The target is a Kazal-like domain-containing protein from Myxococcota, and the sequence here may be a single domain of it. The binding site spans several helices and their neighbouring loops, mixing charged side chains with aromatic rings and cysteines.

Target sequence: MPTRFTALLGVGLFLASACATDPMGDCTSRCETRRTSRCMGFRGEEDCAAICADAQGEYDRSRDAALEIECEVEFDASYACEASVAACSPSGATCASERAAYGECLRTVCERLPEREECVEP

The binder is a nanobody, numbered sequentially rather than by an antibody scheme.

Starting sequence: QVQLVESGGGLVQAGGSLRLSCAASGSVFGGGESGWYRQAPGKQRELVAAIYPFGFILYADSVKGRFTLSRDNAKNTVYLQMNSLKPEDTAVYYCNVDNGGQYWGQGTQVTVSS

Predicted starting complex, target first:
């Protein structure tokens, strides 16, 4: 994972900044954890590589959409929390505040502009 | 308290289509996990389709290519478009949301006749 900050400004002063996002790794790790833990709906035989094949693309599209509607701060906080959750359920409880903040930001925009792509997820 | 209301079930001939809707009372879908499960008589409840945060969608092998899950966050509604229905798709379909608490709808009957 490239760490843009450490390459440019030295190590110690800005290491509190985030590492580069790894959507493929994040998706795969969550999928594998749910598969091995036999979370509801998982049979233990899922092909996580196939399921996560477009994880980078999905992340890029979602983040760009969040940036365009000025919800990128809430999106990034929600994503970072969700990417760190290791268990089936109730993982929702762990990230409830972050989800709510992003959801409220999104809701506010979608009330004004319901036709926007980010207001209807495929 | 969140309540989920399913609609769109019914009787349809094989090869036909139905669209299930699950509307939530409250903002529960943004960023959360949501989807559809089904239970046929004498069988265990099984996943049909679920959307997870950030574009991670899981479909049961038996419905891939025929069913499409989508979510409208403005309307707090998740949809299941079911095409090319087969008699083995006959079941009670349940909406599920996990956003910090787990919520289930009452279920809607889908019956596919030959």
């Amino acid at each position: 994972m490239p760490t843009r900050f450490t390459a440019l400004l030295g190590v110690g002063l800005f290491l509190a900044s985030a590492c580069a996002t790894d959507p493929m790794g994040d998706c795969t790790s969550r999928c594998e954890t749910r598969r091995t833990s036999r979370c509801m709906g998982f049979r233990g035989e899922e092909d996580c590589a196939a399921i996560c094949a477009d994880a980078q693309g999905e992340y890029d599209r979602s983040r760009d959409a969040a940036l365009e509607i000025e919800c990128e701060v809430e999106f990034d906080a929600s994503y970072a929390c969700e990417a760190s959750v290791a268990a089936c359920s109730p993982s929702g409880a762990t990230c409830a505040s972050e989800r709510a903040a992003y959801g409220e930001c999104l809701r506010t925009v979608c009330e004004r502009l319901p036709e926007r792509e980010e207001c209807v997820e495929p | 308290q969140v309540q989920l209301v399913e609609s769109g079930g019914g009787l349809v001939q094989a090869g036909g289509s139905l669209r299930l809707s699950c509307a939530a009372s409250g903002s529960v879908f943004g960023g959360g996990e949501s989807g559809w499960y089904r239970q046929a008589p004498g069988k265990q409840r099984e996943l049909v389709a679920a959307i997870y945060p950030f574009g991670f969608i899981l479909y049961a092998d038996s419905v891939k290519g025929r069913f499409t899950l989508s979510r409208d966050n403005a309307k707090n509604t998740v949809y299941l478009q079911m095409n090319s229905l087969k008699p083995e798709d006959t079941a009670v379909y349940y909406c599920n949301v996990d956003n910090g608490g787990q919520y289930w709808g009452q279920g809607t009957q889908v019956t596919v006749s030959s």

Every structure here, and every verdict on whether binding rises, falls or holds, is computed rather than measured.

At the outset, the binder's CDR2 loop sets Y52, F54 and F56 against the target's helices. Its framework holds the target's M40–G41 loop through Y37, L47 and W104, and the target's tail through R71 and N73. Each candidate makes replacements in the running best.

Problem: What does F29->G do in CDR1?

Solution: The candidate is expected to be a stronger binder and becomes the running best. Neither residue keeps hold of the target, so the effect is presumably indirect. Glycine may let the loop resettle: binder E33 and D98 gain polar contacts with target R99, and binder I51 meets target E121.

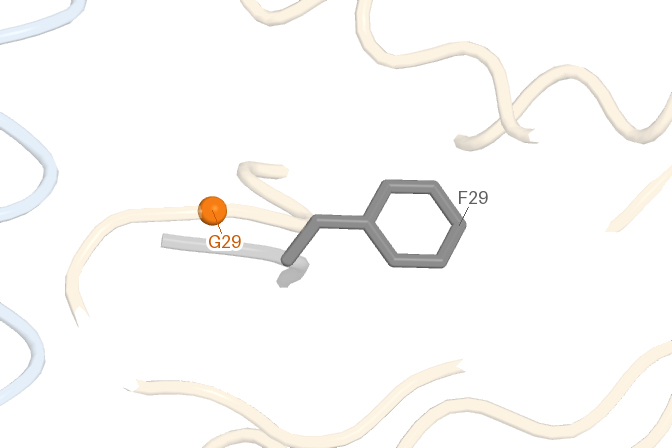
F29->G, with no target residue near enough to draw; close-ups show old side chains in gray, new ones in orange and target residues in blue. In every panel, a dashed line is a polar contact in that particular model; the text follows the consensus of the predictions, so the two can differ.

Problem: How does G30->S + G31->R + I51->T + F54->L fare?

Solution: Predicted binding is sharply reduced, and no reliable complex emerges. Binder F54 had nestled among target F75, S78, Y79, E82 and Y102, while both glycines skimmed the surface. Losing the ring or crowding CDR1 could each matter.

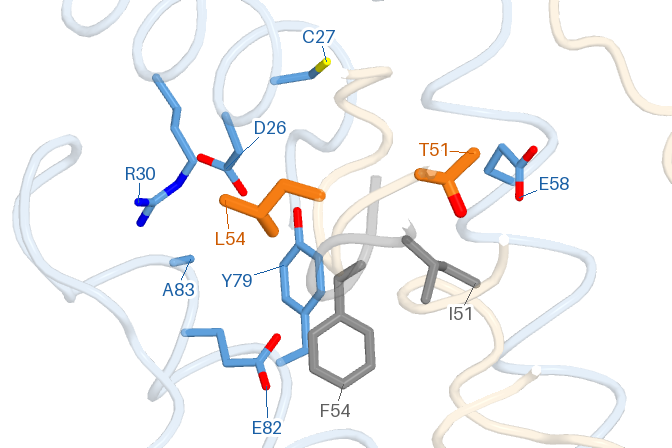
F54->L and I51->T near target R30, Y79 and E82.

Problem: What happens with D98->S in CDR3?

Solution: Predicted binding is essentially unchanged, so aspartate stays. Its salt bridge to target R99 gives way to a serine hydrogen bond with the backbone of target P90. Binder N99 picks up that arginine, which may compensate.

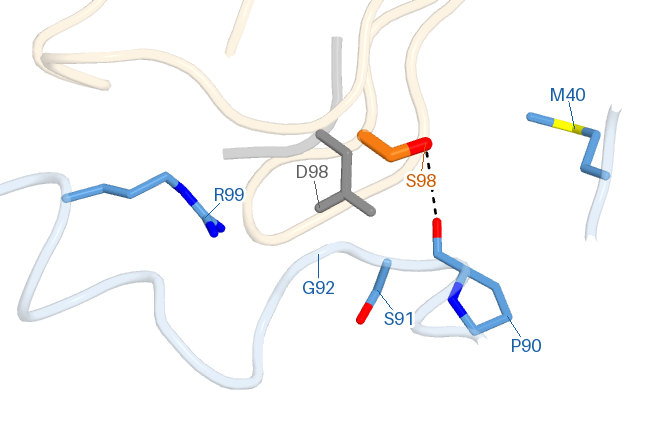
D98->S near target P90, S91 and R99.

Problem: What follows from Y52->R?

Solution: This replacement is predicted to destabilize the complex severely, leaving its arrangement uncertain. The tyrosine lay against target R34 and F42. Arginine probably suffers both from lacking the aromatic ring and from bringing positive charge beside R34.

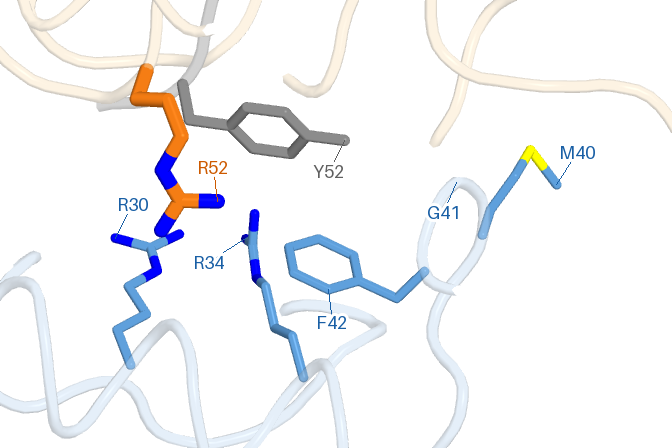
Y52->R near target R30, R34 and F42.

Problem: How does S27->N + F54->K + I57->L + Q102->L compare?

Solution: It is far inferior by the score, with no dependable placement on the target. The original residues had touched target G103 (faintly), the F75–Y79 patch, P122 and M40, respectively. With so much changed together, no single replacement can be blamed.

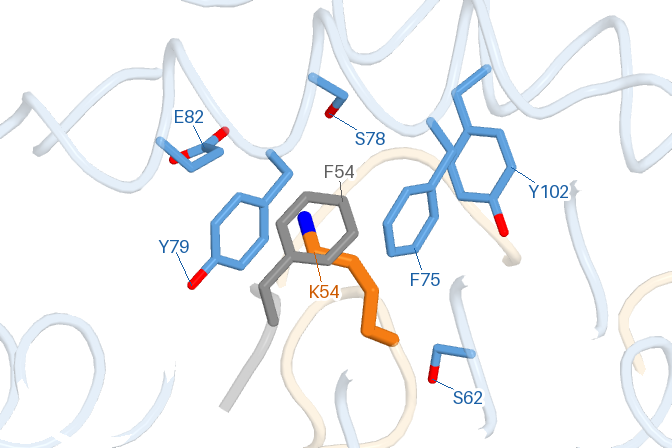
F54->K, laid onto the earlier design's pose, near target F75, S78, Y79 and E82.

Problem: What comes of V28->I + G55->F?

Solution: Predicted binding is improved, and both replacements carry forward. Binder position 28 stays clear of the target. G55 only grazed target C27, whereas F55 spreads across target D26, R30, Y79, E82 and A83. Covering that surface is the likelier source of the gain, which comes despite binder E33 and D98 losing their bonds to target R99.

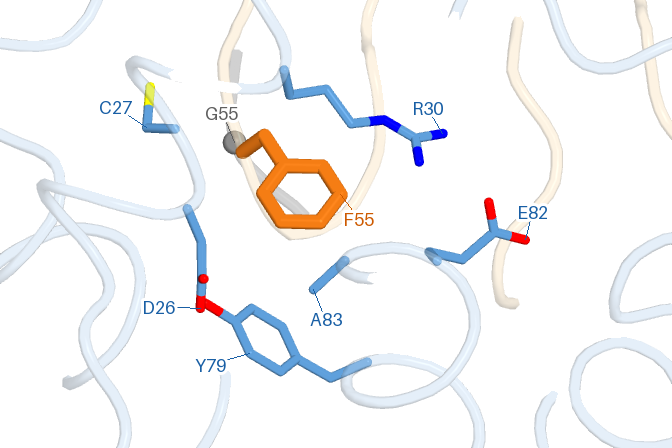
G55->F near target D26, R30, Y79, E82 and A83.

Problem: What is the effect of G30->P + F54->L + G100->Y + G101->P?

Solution: The candidate is expected to be a weaker binder. Binder P30 gains contact with target Y102, and Y100 with target P90 and R99. However, L54 leaves target F75, S78 and Y102, and binder R71 lets go of target E121. The new contacts apparently fail to cover those losses.

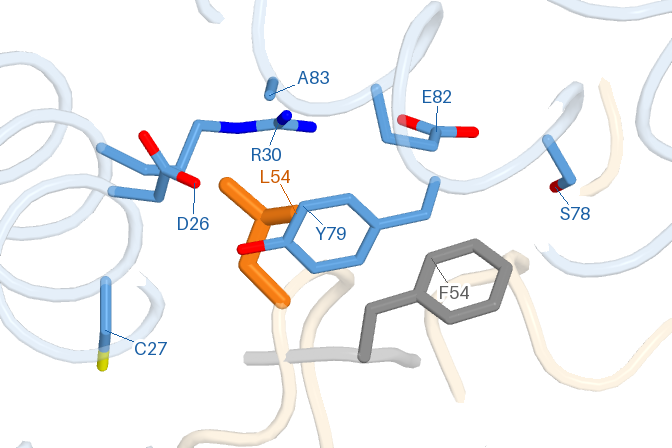
F54->L near target D26, R30, Y79 and E82.

Problem: What does F54->L do alone?

Solution: Predicted binding is reduced. Leucine again abandons target F75, S78 and Y102 for D26, R30 and A83, and binder R71 again loses its backbone hydrogen bond and salt bridge to target E121. A shorter, branched side chain seems unable to hold the same seat, disturbing even the framework's grip.

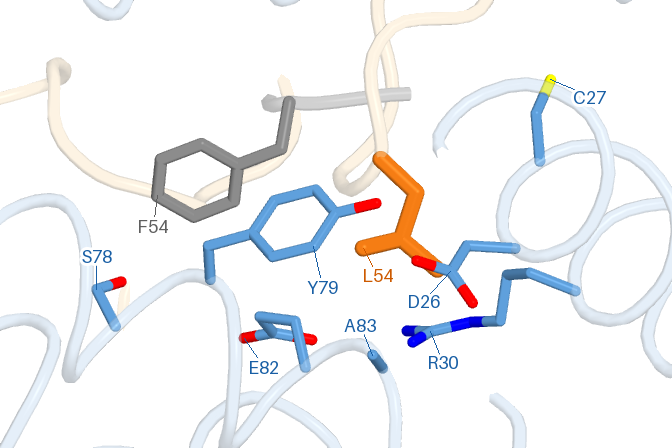
F54->L near target R30, S78, Y79 and A83.

Problem: Where does F55->Y + L58->F lead?

Solution: The pair is predicted to destabilize the complex greatly. Y55 leaves the patch F55 covered and merely brushes target E58. Binder position 58 trades target F42 for E46 and I51, while binder F56 loses target R30, C31 and F42. Either the added hydroxyl or the bulkier residue at 58 may dislodge CDR2.

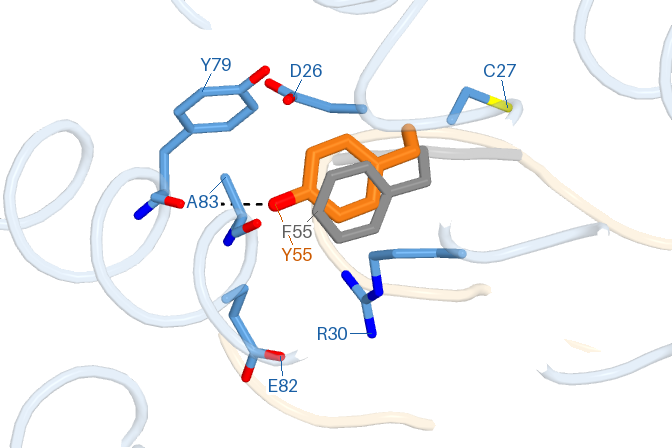
F55->Y near target D26, R30, Y79 and E82.

Problem: How does G30->V + G32->A + D98->V + N99->E perform?

Solution: It is about level by the score and is not kept. Binder V30 meets target Y102, G103 and L106, V98 meets target S91, and E99 forms a salt bridge with target R99. Binder G100 and G101 also bond to the target's S91 backbone. But binder R71 releases target E121, perhaps cancelling these gains.

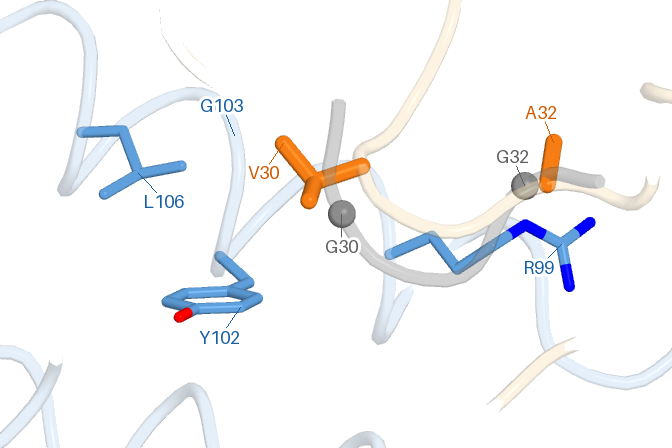
G30->V and G32->A near target R99, Y102, G103 and L106.

Problem: And G30->V by itself?

Solution: Predicted binding holds roughly steady, so glycine remains. The glycine had skimmed target Y102, G103 and L106, and the valine makes no lasting contact. Its fit in the previous candidate apparently depended on the accompanying replacements.

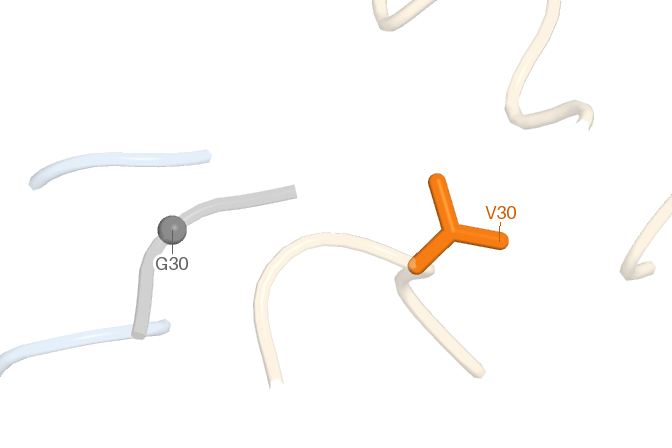
G30->V, with the old binder laid onto the new pose and no target residue near enough to draw.

Problem: What results from F54->Y + F56->R?

Solution: A much weaker binder is expected. F56 had covered target C27, R30, C31, F42 and I51, and arginine leaves them all for a salt bridge with target E58. Y54 also shifts away from target F75 and S78. A new charge pair looks like poor payment for that largely nonpolar contact, though the replacements are not separated.

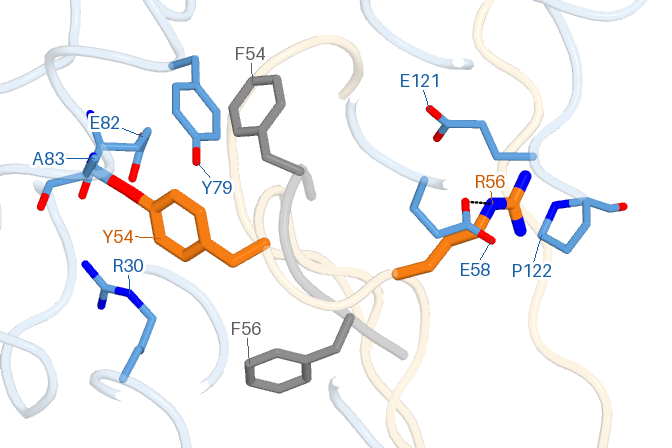
F54->Y and F56->R near target R30, E58, Y79 and E82.

Problem: What does G32->A + L58->K + D98->V + Q102->N bring?

Solution: This candidate is superior by the score and becomes the running best. K58 keeps leucine's contact with target F42, adding a salt bridge to target E46 and a hydrogen bond to the target's G41 backbone. Lysine plausibly suits the spot by pairing a greasy stem with a charged tip.

Meanwhile binder A32 still only grazes target R99, and N102 loosens glutamine's hold on target M40. Binder V98, G100 and G101 engage target S91, this time without costing the R71 contacts. Credit belongs to the set.

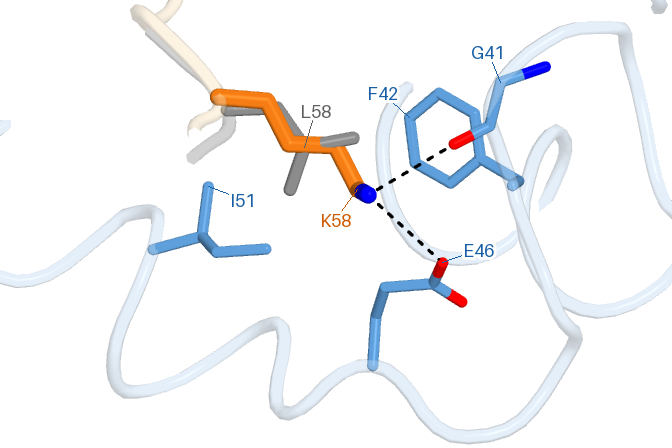
L58->K near target G41, F42, E46 and I51.

Problem: What happens with G31->M + N99->D?

Solution: Predicted binding is reduced. D99 turns a hydrogen bond with target R99 into a salt bridge. M31 gives up glycine's backbone bond to that arginine and reaches target F75, S78, Y79 and Y102, while binder F54 loses F75 and S78. Methionine appears to compete for a space already occupied.

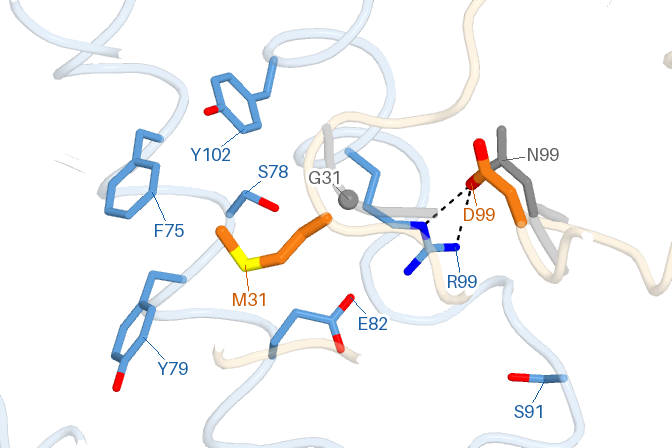
G31->M and N99->D near target F75, S78, Y79 and R99.

Problem: How does I51->F + F54->K turn out?

Solution: The pair is predicted to stabilize the complex, and both carry forward. Binder I51 had drifted off the target, whereas F51 rests against target E121 and P122. K54 retains contact with target F75, S78 and Y79, and adds a hydrogen bond to S78 and a salt bridge to E82.

Lysine's reach may preserve the seat that leucine lost. Yet the same replacement appeared in a far poorer candidate earlier, so context seems to matter, and neither change earns the credit alone.

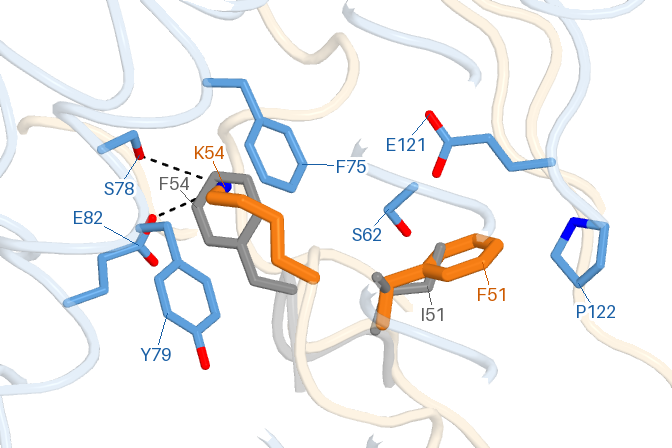
F54->K and I51->F near target S78, Y79, E82, E121 and P122.

Problem: What is the effect of G31->W?

Solution: It is inferior by the score. Despite its size, tryptophan only brushes target R99 and Y102, much as glycine did, and binder N73 loses close contact with target C110 and C119. The bulk may nudge the framework away while adding little.

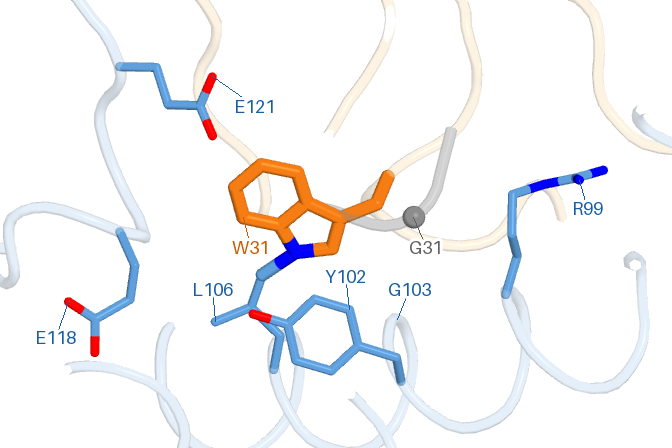
G31->W near target R99, Y102, G103 and L106.

Problem: What comes of F51->I + V98->I + N99->M + G100->L?

Solution: Predicted binding falls steeply, and no trustworthy docking is found. Binder F51 had leaned on the target's tail, V98 and N99 made only light contact, and G100 shared a backbone hydrogen bond with target G92. Larger side chains may obstruct CDR3's close approach, but the cause is unresolved.

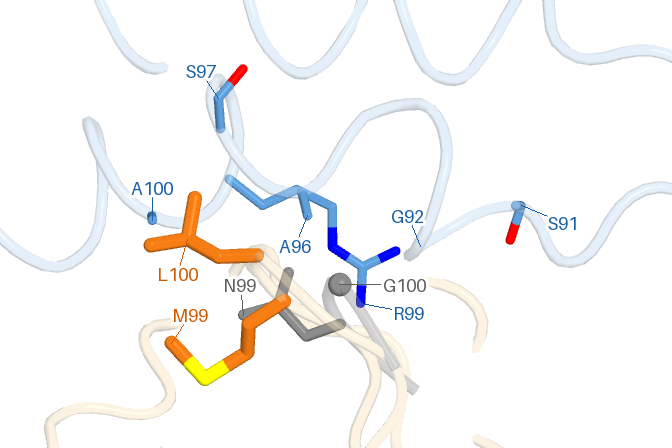
G100->L and N99->M near target S91, G92, A96 and R99.

Problem: How does F55->L + I57->V compare?

Solution: This candidate is expected to be a weaker binder. L55 keeps target D26, R30 and Y79 but misses E82 and A83, and V57 no longer reaches target P122. The salt bridges from binder K54 to target E82 and from binder E33 to target R30 also vanish. Trimming these side chains seems to loosen CDR2.

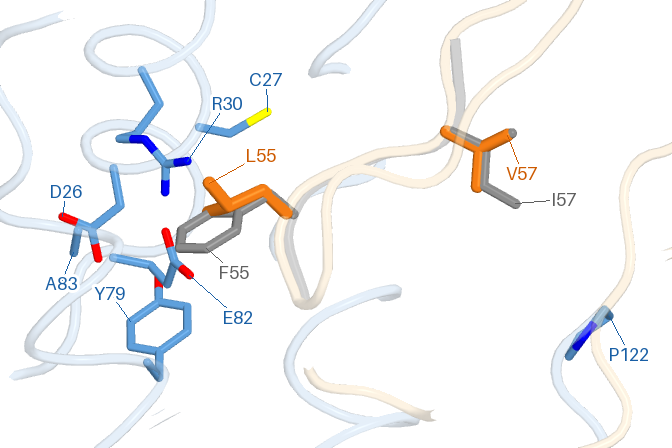
F55->L and I57->V near target R30, Y79, E82 and P122.

The overall best is therefore the design reached with I51->F + F54->K, which also carries V28->I + F29->G + G32->A + G55->F + L58->K + D98->V + Q102->N. Its predicted binding is far better than the starting nanobody's, and its interface is modelled with confidence.

Final sequence: QVQLVESGGGLVQAGGSLRLSCAASGSIGGGAESGWYRQAPGKQRELVAAFYPKFFIKYADSVKGRFTLSRDNAKNTVYLQMNSLKPEDTAVYYCNVVNGGNYWGQGTQVTVSS

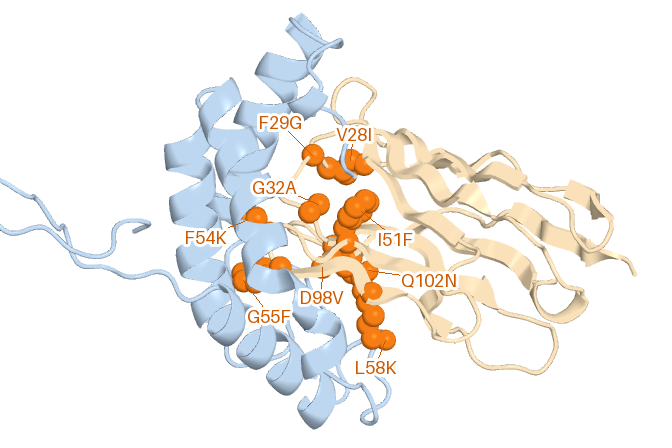
The whole final complex, with the target in pale blue, the binder in pale orange and side chains that differ from the start as orange spheres.

What does this target want? The predictions favor an interface carried by CDR2, with aromatic rings on the binder: Y52 against target R34 and F42, F55 across target R30, Y79 and A83, F56 over target C27, C31, F42 and I51, and F51 beside I57 at the target's tail. They favor lysine where it keeps existing contacts while reaching an acid, as binder K54 does with target E82 and binder K58 with target E46, though both arrived alongside other replacements.

Around that core, the predictions favor preserving the hold of binder R71 and N73 on target E121 and C119, and keeping glycine at binder positions 29, 31, 100 and 101, the last two lying against the target's S91–G92 backbone. They argue against arginine at binder position 52, leucine at 54 and bulk at 31, and less directly against replacing F55 or F56. An extra salt bridge is not expected to help when it costs the contacts that seat the loop.